# A Nanobody on the BaeR Receiver Surface: A Case Study in Recognition

The one aromatic residue in this site was a tyrosine, held on a loop with an aspartate before it and an arginine after it. Around it, helices displayed acids, arginines and a few oily side chains: a surface that offered a binder charge to pair with and small greasy patches to cover. It belonged to BaeR, a bacterial transcriptional regulator that acts as the response half of a two-component signalling system. The binder was a nanobody, a single antibody domain that reads its target through three loops, CDR1 to CDR3.

Every structure and every effect on binding described here was computed by a prediction model; none was measured in a laboratory.

Target, BaeR (possibly one domain of it): MNSCTPTIVVVDDSPAVRRFFKTSMAPLDVHVLLFATAEESLAYLNDSEAALVFLDIIMPGKDGLTFLEEFRRNPLHQHTPVIMISAKDYRQDRSIAKRLGATEFVAKPVAGKTIQDLAVKYTHAQVRQAAAG

Starting nanobody: QVQLVESGGGLVQSGDSLRLSCTASGRTSSIYILGWYRQAPGKRRELVADIGKSGLANYADSVKGRFTISRDNTKDTVYLQMNSLKPEDTAVYYCNAVLRGSDDDYWGKGTQVTVSS

Folding the sequences together gives this model.
């Protein structure tokens, strides 16, 4: 089943954050997939493309930097934009993320407008006609 | 909180090989990237190679195919095998550790590599 609507993956262990990302992108014509863990998201992404990934650094189990390293090993995802999201803006976390191929690094809290702008920038998503109505 | 000790530098001739090693001590569990930088006199310090926890390596174009980085996480040690050395590889080589959750990275004191023609 092929779709012209870009798929955006959000990986964050906080249900409130996952909901906020989905709500923030609701006006956009995108398909949003939410994962609570790096493991679940990688299981999906092993054989599925994404147009953009929003990725929390600090998660129980496999963290976001470890996720990014494994994600980039898959040739399917070598060029997929990845936006790292972190509650603490450590300089070394930015450095690690950049070396592992992150596209951008954004500190929490993230405004809904910023989420929309990043989604449009990297997926070229359009506003839903019915929501804009 | 992390100390890095390099070894293996020296004087060699063009075409020779050297193997550098760097052992980390202290709070090593936070180390995510271990790497090698070099600085020739009058030049900026530049990345040579680095390697993440999973073994994924990154190389400067100038050394690709000649140098190999590896790490042993059980010994907290990173290695740089330098083959086909050239005079332009002459520099002080510094070990670098990038730690998660830090605003600072950590550097060794460096080891001199001199390649004569």
């Amino acid at each position: 089943m092929n779709s012209c609507t870009p798929t955006i993956v959000v990986v964050d262990d906080s249900p409130a954050v996952r909901r906020f990302f989905k709500t923030s992108m609701a006006p956009l014509d995108v398909h949003v997939l939410l994962f609570a863990t790096a493991e679940e998201s990688l299981a999906y992404l092993n054989d599925s493309e994404a147009a953009l990934v929003f990725l929390d650094i600090i998660m129980p189990g496999k963290d976001g930097l470890t996720f990014l390293e494994e994600f980039r090993r898959n040739p399917l995802h070598q060029h997929t934009p990845v936006i790292m999201i972190s509650a603490k803006d450590y300089r070394q976390d930015r450095s690690i993320a950049k070396r592992l191929g992150a596209t951008e690094f954004v500190a929490k809290p993230v405004a809904g407008k910023t989420i929309q702008d990043l989604a449009v920038k990297y997926t070229h998503a359009q506003v839903r006609q019915a929501a804009a109505g | 909180q992390v100390q890095l000790v390099e070894s293996g530098g020296g004087l060699v001739q063009s075409g020779d090989s050297l193997r550098l090693s760097c052992t980390a001590s202290g709070r090593t569990s936070s180390i995510y990237i271990l790497g090698w930088y070099r600085q020739a006199p009058g030049k900026r310090r530049e990345l040579v190679a680095d390697i993440g926890k999973s073994g994924l390596a990154n190389y400067a174009d100038s050394v690709k195919g000649r140098f190999t980085i590896s790490r042993d996480n059980t010994k907290d040690t990173v290695y740089l095998q330098m083959n086909s050395l050239k005079p332009e590889d002459t520099a002080v080589y510094y070990c670098n550790a990038v730690l998660r959750g830090s605003d600072d990275d950590y550097w060794g004191k460096g080891t001199q590599v001199t390649v004569s023609s």

Residues are numbered sequentially along each chain, not by an antibody scheme. The tyrosine is the target's Y90. In the starting model, the binder's Y32 and S54 met the target's E69, D50 paired with R99, R100 paired with D63, and V98 lay against Q92 and I96. Each mutant below was built on the running best and compared with it.

## 1. Y32→H + D50→T

Y32, in CDR1, lay against the target's L65, I96 and L100, and its side chain hydrogen-bonded to E69 and to the backbone of L65. D50, in CDR2, formed a salt bridge with R99. Introduced into the running best, the two swaps were predicted to produce no net change in binding to the target, so the start stayed in place.

H32 kept the hydrogen bond to E69 and touched L65, T66 and I96, while T50 made no steady contact. The backbones of K53, S54 and G55 gained hydrogen bonds to E69 or R73, which may have offset the lost salt bridge.

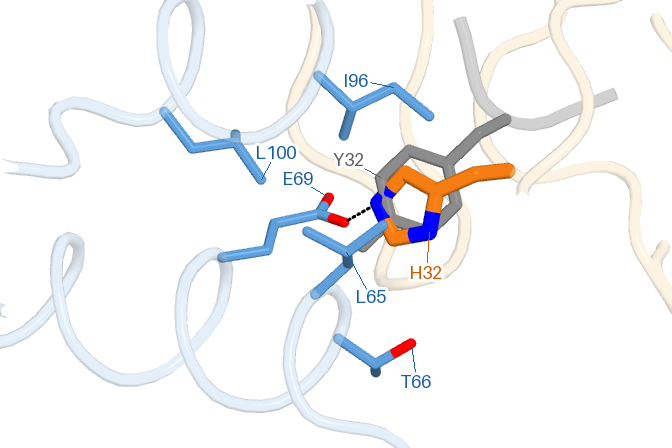
Close-up of Y32→H with the target's L65, T66, E69, I96 and L100; the old side chain is gray, the new one orange and the target's residues blue. In every panel, a dashed line is a polar contact in that particular model; the discussion ignores those that don't recur across predictions.

## 2. D105→S

D105, near the end of CDR3, only grazed the target's Q92. D105→S, compared with the running best, was predicted to preserve affinity for the target, and the start was kept.

S105 grazed Q92 in the same way. Small gains appeared elsewhere, including a backbone hydrogen bond from D103 to Q92. A residue this marginal probably had little to lose when its charge was removed.

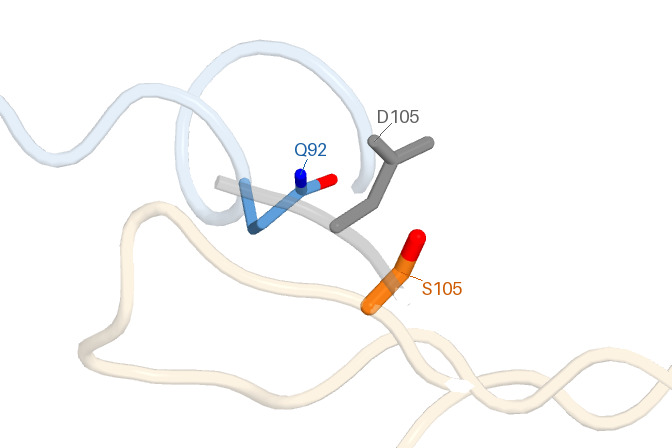
Close-up of D105→S beside the target's Q92.

## 3. A57→T

A57, in CDR2, had no steady contact with the target. If one had to sum up the predicted effect of A57→T in a word, it would be neutral; the running best did not change.

T57 made no steady contact either. Around it, the side chain of Y32 exchanged its hydrogen bond to E69 for one to D63 and lost its contact with L100. The likeliest reading is that position 57 sat outside the working interface.

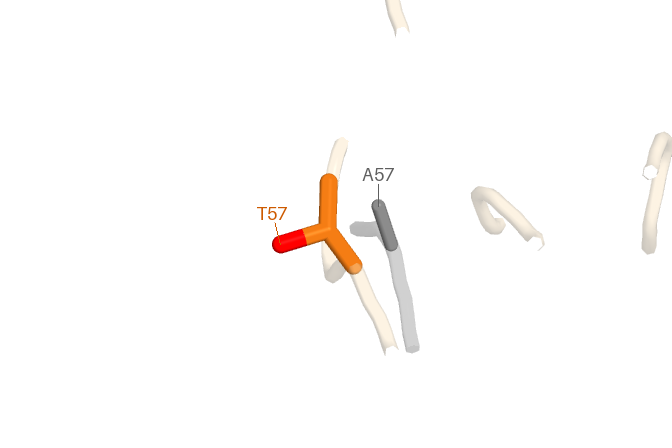
Close-up of A57→T, with no target residue close enough to be drawn.

## 4. D50→E + D103→E

Both swaps lengthened an acid by one carbon. D50 held its salt bridge with the target's R99. D103, in CDR3, lay against Y90 and hydrogen-bonded to R91 through its own backbone, and to the backbone of R91 through its side chain. Incorporating D50→E + D103→E was predicted to reduce affinity, and the mutant was set aside.

The model did not settle on a reliable placement for it, so there were no new contacts to read. Charge was conserved at both sites, which hints that side-chain length mattered at one of them, though the pair cannot say which.

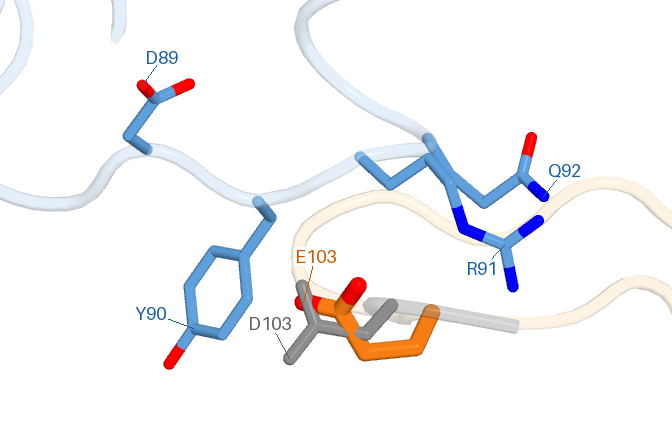
Close-up of D103→E with the target's D89, Y90, R91 and Q92.

## 5. L99→F + D103→T

L99 brushed the target's Q92 and I96, while D103 made the Y90 and R91 contacts just described. A paired CDR3 mutant, L99→F + D103→T in the binder: predicted to weaken binding to the target. The start remained the running best.

Again the predicted pose was too uncertain to interpret. The loss may reflect the missing acid beside R91, the bulkier ring at 99, or both.

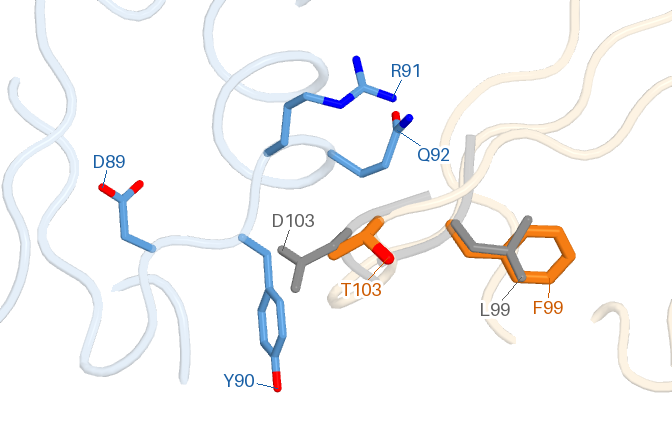
Close-up of D103→T and L99→F with the target's D89, Y90, R91 and Q92.

## 6. K53→R + S102→Y

K53, in CDR2, skimmed the target's E69. S102, in CDR3, joined Q92 by a hydrogen bond between the two backbones. Introduced into the running best, K53→R + S102→Y was predicted to produce a loss in binding to the target, and it was not carried forward.

With no dependable pose, the contacts could not explain the result. K53→R kept the positive charge, so the much larger side chain at 102 is a reasonable suspect, but the pair was never separated.

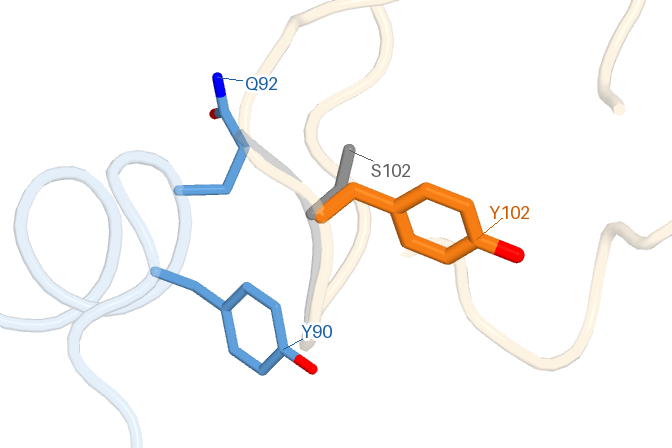
Close-up of S102→Y with the target's Y90 and Q92.

## 7. I33→V + S54→L

I33, in CDR1, lay against the target's I96 and R99. S54, in CDR2, touched E69 and hydrogen-bonded to E69 and R73. I33→V + S54→L, compared with the running best, was predicted to enhance affinity for the target by a large margin. The mutant became the new running best.

V33 kept both of its predecessor's contacts. L54 held E69 and R73 through backbone hydrogen bonds and added contact with E70. Y32 also reached T66 and settled against E69. The wider reach of leucine may have helped, although the two swaps were not tested apart.

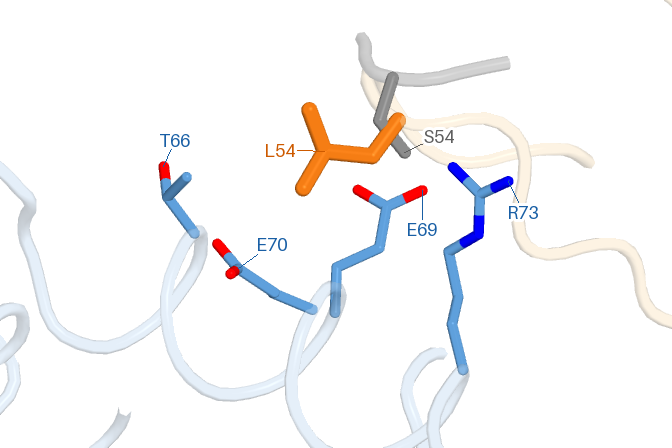
Close-up of S54→L with the target's T66, E69, E70 and R73.

## 8. L54→Q + V98→R

L54 now covered the target's E69 and E70, and V98, in CDR3, lay against Q92 and I96. If one had to sum up the predicted effect of L54→Q + V98→R in a word, it would be worse, and by a wide margin. The running best stood.

The mutant had no trustworthy pose. Both swaps replaced an oily side chain with a polar or charged one, which probably suited these spots poorly; how the loss divided between them is unknown.

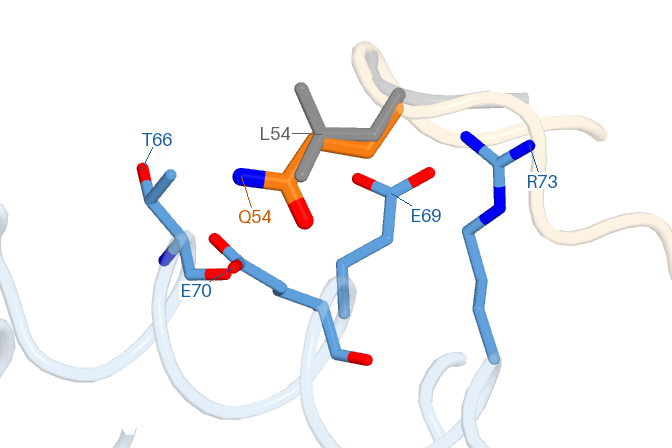
Close-up of L54→Q, with the mutant laid onto the earlier design's pose, near the target's T66, E69, E70 and R73.

## 9. L56→I

L56, in CDR2, touched the target's E69 and L100 and gave E69 a backbone hydrogen bond. Incorporating L56→I was predicted to reduce affinity, so leucine was retained.

I56 touched E69 and R73 but no longer L100, and its backbone hydrogen bond moved to R99. The two side chains are equally oily, so shape rather than polarity probably made the difference.

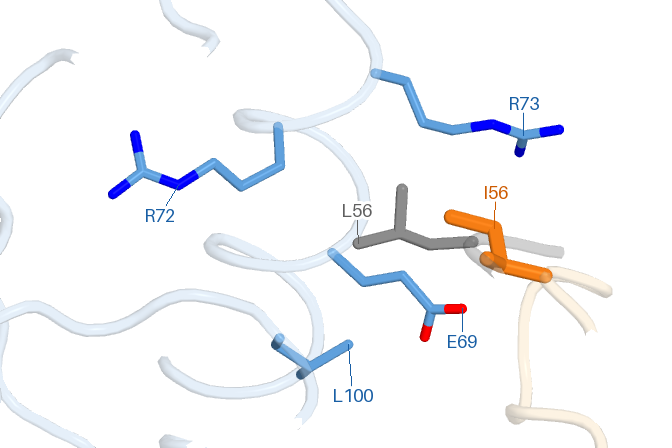
Close-up of L56→I with the target's E69, R72, R73 and L100.

## 10. G101→R

G101, in CDR3, had no side chain to offer and held the target's D93 by a backbone hydrogen bond. A single CDR3 mutant, G101→R in the binder: predicted to strengthen binding to the target. It became the running best.

R101 kept the backbone bond, formed a salt bridge with D63 and lay against I58 and Y90. A positive charge placed among acids is the likely source of the gain.

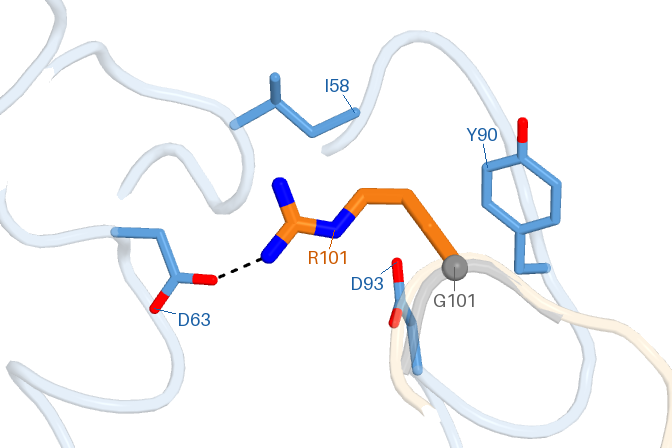
Close-up of G101→R with the target's I58, D63, Y90 and D93.

## 11. N96→Q + R101→Y

N96 barely met the target's R99, while R101 made the D63, I58, Y90 and D93 contacts just gained. Introduced into the running best, N96→Q + R101→Y was predicted to produce no net change in binding to the target, and arginine stayed at 101.

Y101 kept Y90 and the backbone bond to D93 but lost the salt bridge. Q96 gained a hydrogen bond to R99, and the neighbouring R100 formed a salt bridge with D93. These gains may have covered the loss.

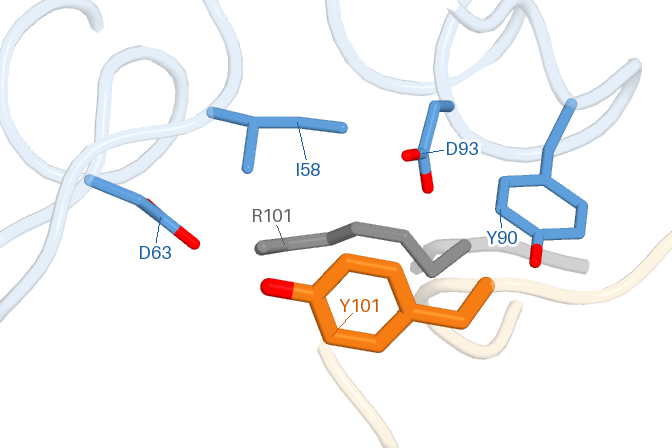
Close-up of R101→Y with the target's I58, D63, Y90 and D93.

## 12. R101→L

This swap replaced the same arginine, with its salt bridge to the target's D63, by leucine alone. R101→L, compared with the running best, was predicted to reduce affinity for the target severely, and it was dropped.

L101 still touched Y90 and kept the backbone bond to D93, but the salt bridge and the I58 contact were gone. Unlike in the tyrosine mutant, no new contact made up for them, which probably explains at least part of the fall.

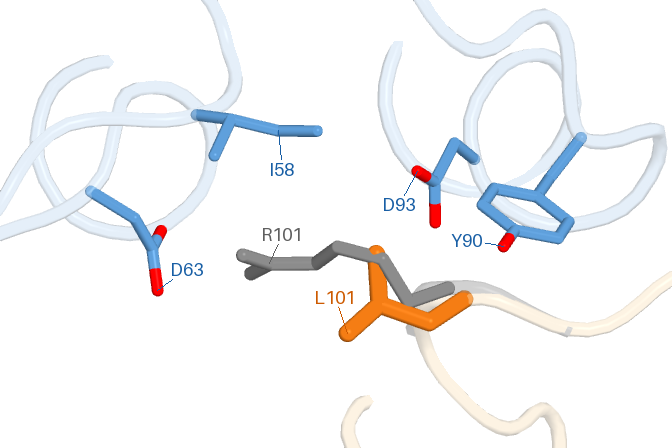
Close-up of R101→L with the target's I58, D63, Y90 and D93.

## 13. L54→F

L54 touched the target's E69 and E70, with backbone hydrogen bonds to E69 and R73. If one had to sum up the predicted effect of L54→F in a word, it would be worse, again by a wide margin. Leucine remained.

F54 kept both backbone bonds and touched T66 and E69, but not E70. The bulky ring may have fitted poorly, yet the contacts changed too little to account for so large a drop.

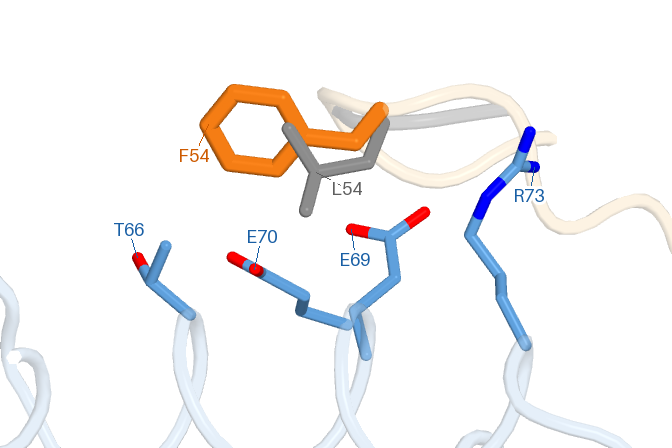
Close-up of L54→F with the target's T66, E69, E70 and R73.

## 14. L56→I + D104→P

L56 touched the target's E69, R73 and L100; D104, in CDR3, just reached Q92. Incorporating L56→I + D104→P was predicted to reduce affinity heavily, and the running best was unchanged.

No firm pose emerged. L56→I had already been predicted to cost affinity by itself, and proline, which stiffens a backbone, may have added to the damage.

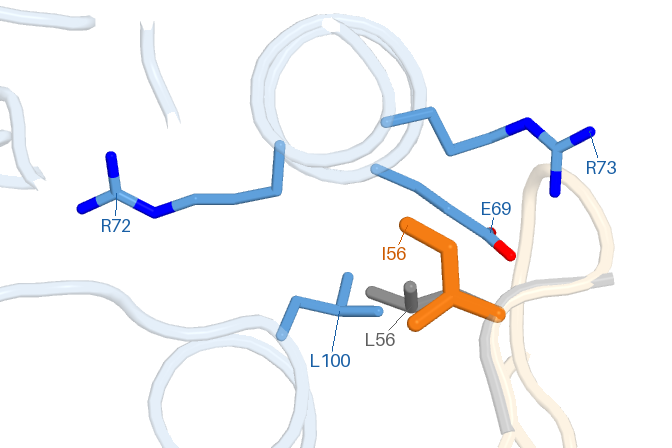
Close-up of L56→I, with the mutant laid onto the earlier design's pose, near the target's E69, R72, R73 and L100.

## 15. G52→N + R100→E

G52, in CDR2, came only marginally near the target's E69. R100, in CDR3, formed a salt bridge with D63 and a hydrogen bond to T66. A mutant spanning two loops, G52→N + R100→E in the binder: predicted to weaken binding to the target drastically. It was not adopted.

The pose could not be relied on. R100→E set an acid where a base had faced D63, so repulsion is a plausible cause, with G52→N's share unknown.

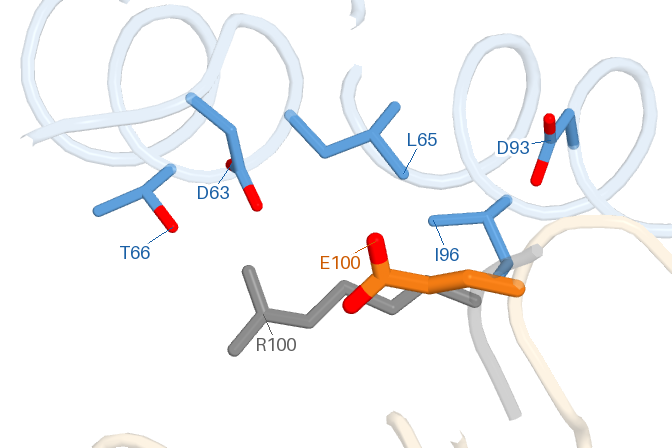
Close-up of R100→E with the target's D63, L65, T66, D93 and I96.

## 16. Y32→I

Y32 touched the target's T66, E69, I96 and L100, and its side chain hydrogen-bonded to E69 and to the backbone of L65. Introduced into the running best, Y32→I was predicted to produce a loss in binding to the target, and tyrosine was kept.

I32 touched only I96. Isoleucine cannot hydrogen-bond through its side chain, so the loss of both bonds, along with most of the packing, probably weighed against it.

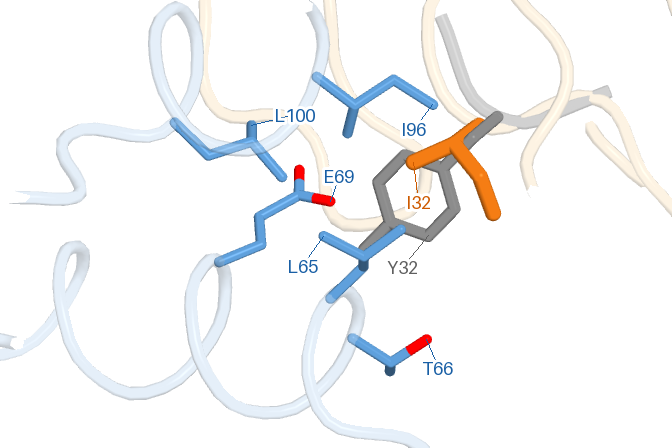
Close-up of Y32→I with the target's L65, T66, E69, I96 and L100.

## 17. G52→A + K53→Y

G52 again sat at the margin of the target's E69, and K53 gave E69 a backbone hydrogen bond. G52→A + K53→Y, compared with the running best, was predicted to enhance affinity for the target, and the mutant was carried forward.

A52 came marginally near E69, R99 and L100, and Y53 kept the backbone bond. L56 gained a backbone hydrogen bond to R99 but lost L100, and two other hydrogen bonds to R99, from Y37 and N58, disappeared. This mixed exchange does not explain the gain.

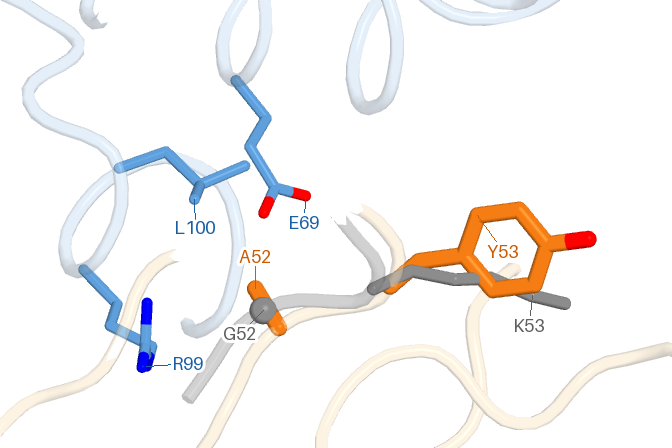
Close-up of G52→A and K53→Y with the target's E69, R99 and L100.

## The overall best

The last mutant was the overall best, predicted to bind far better than the start and modelled with a confident interface. It carried I33→V, G52→A, K53→Y, S54→L and G101→R.

Final nanobody: QVQLVESGGGLVQSGDSLRLSCTASGRTSSIYVLGWYRQAPGKRRELVADIAYLGLANYADSVKGRFTISRDNTKDTVYLQMNSLKPEDTAVYYCNAVLRRSDDDYWGKGTQVTVSS

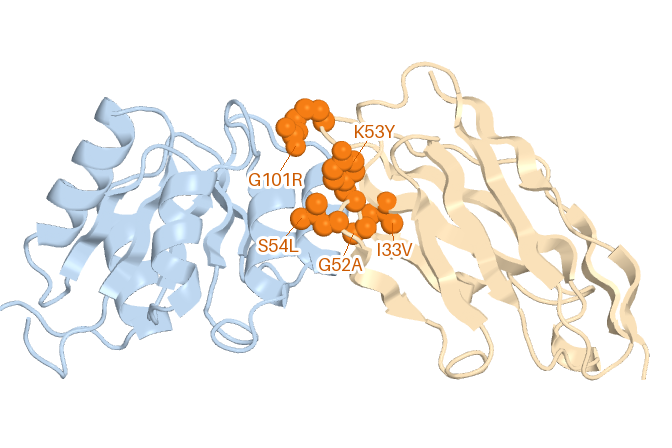
The whole final complex, with the target pale blue, the binder pale orange and the side chains that differ from the start shown as orange spheres.

## What this target wants from a binder

The predictions favored a binder that met the target's acids with bases. Arginine at 101 reached D63 and D93 in the final model, and leucine there was heavily penalized; tyrosine was tolerated only alongside N96→Q. R100 also paired with D63, and reversing its charge, together with G52→N, was predicted to be very costly.

Along the helix bearing E69, they favored leucine at 54 over phenylalanine, and probably over serine and glutamine, which were compared only in paired swaps. Leucine at 56 was preferred to isoleucine. At 32, they favored a side chain that could both pack and hydrogen-bond: tyrosine served, isoleucine did not, and histidine held level in a pair.

Other lessons are softer. D103, beside Y90 and R91, is best left alone, since both mutants that changed it were predicted to be weaker, though each carried a second swap. V98 probably suits the oily patch at I96. D50 paired with R99, yet its loss was tolerated in one double mutant. Positions 57 and 105 appeared free to vary, at least for the swaps tried. What the predictions advise against is an acid facing D63, an oily side chain in place of R101, and added bulk at 54.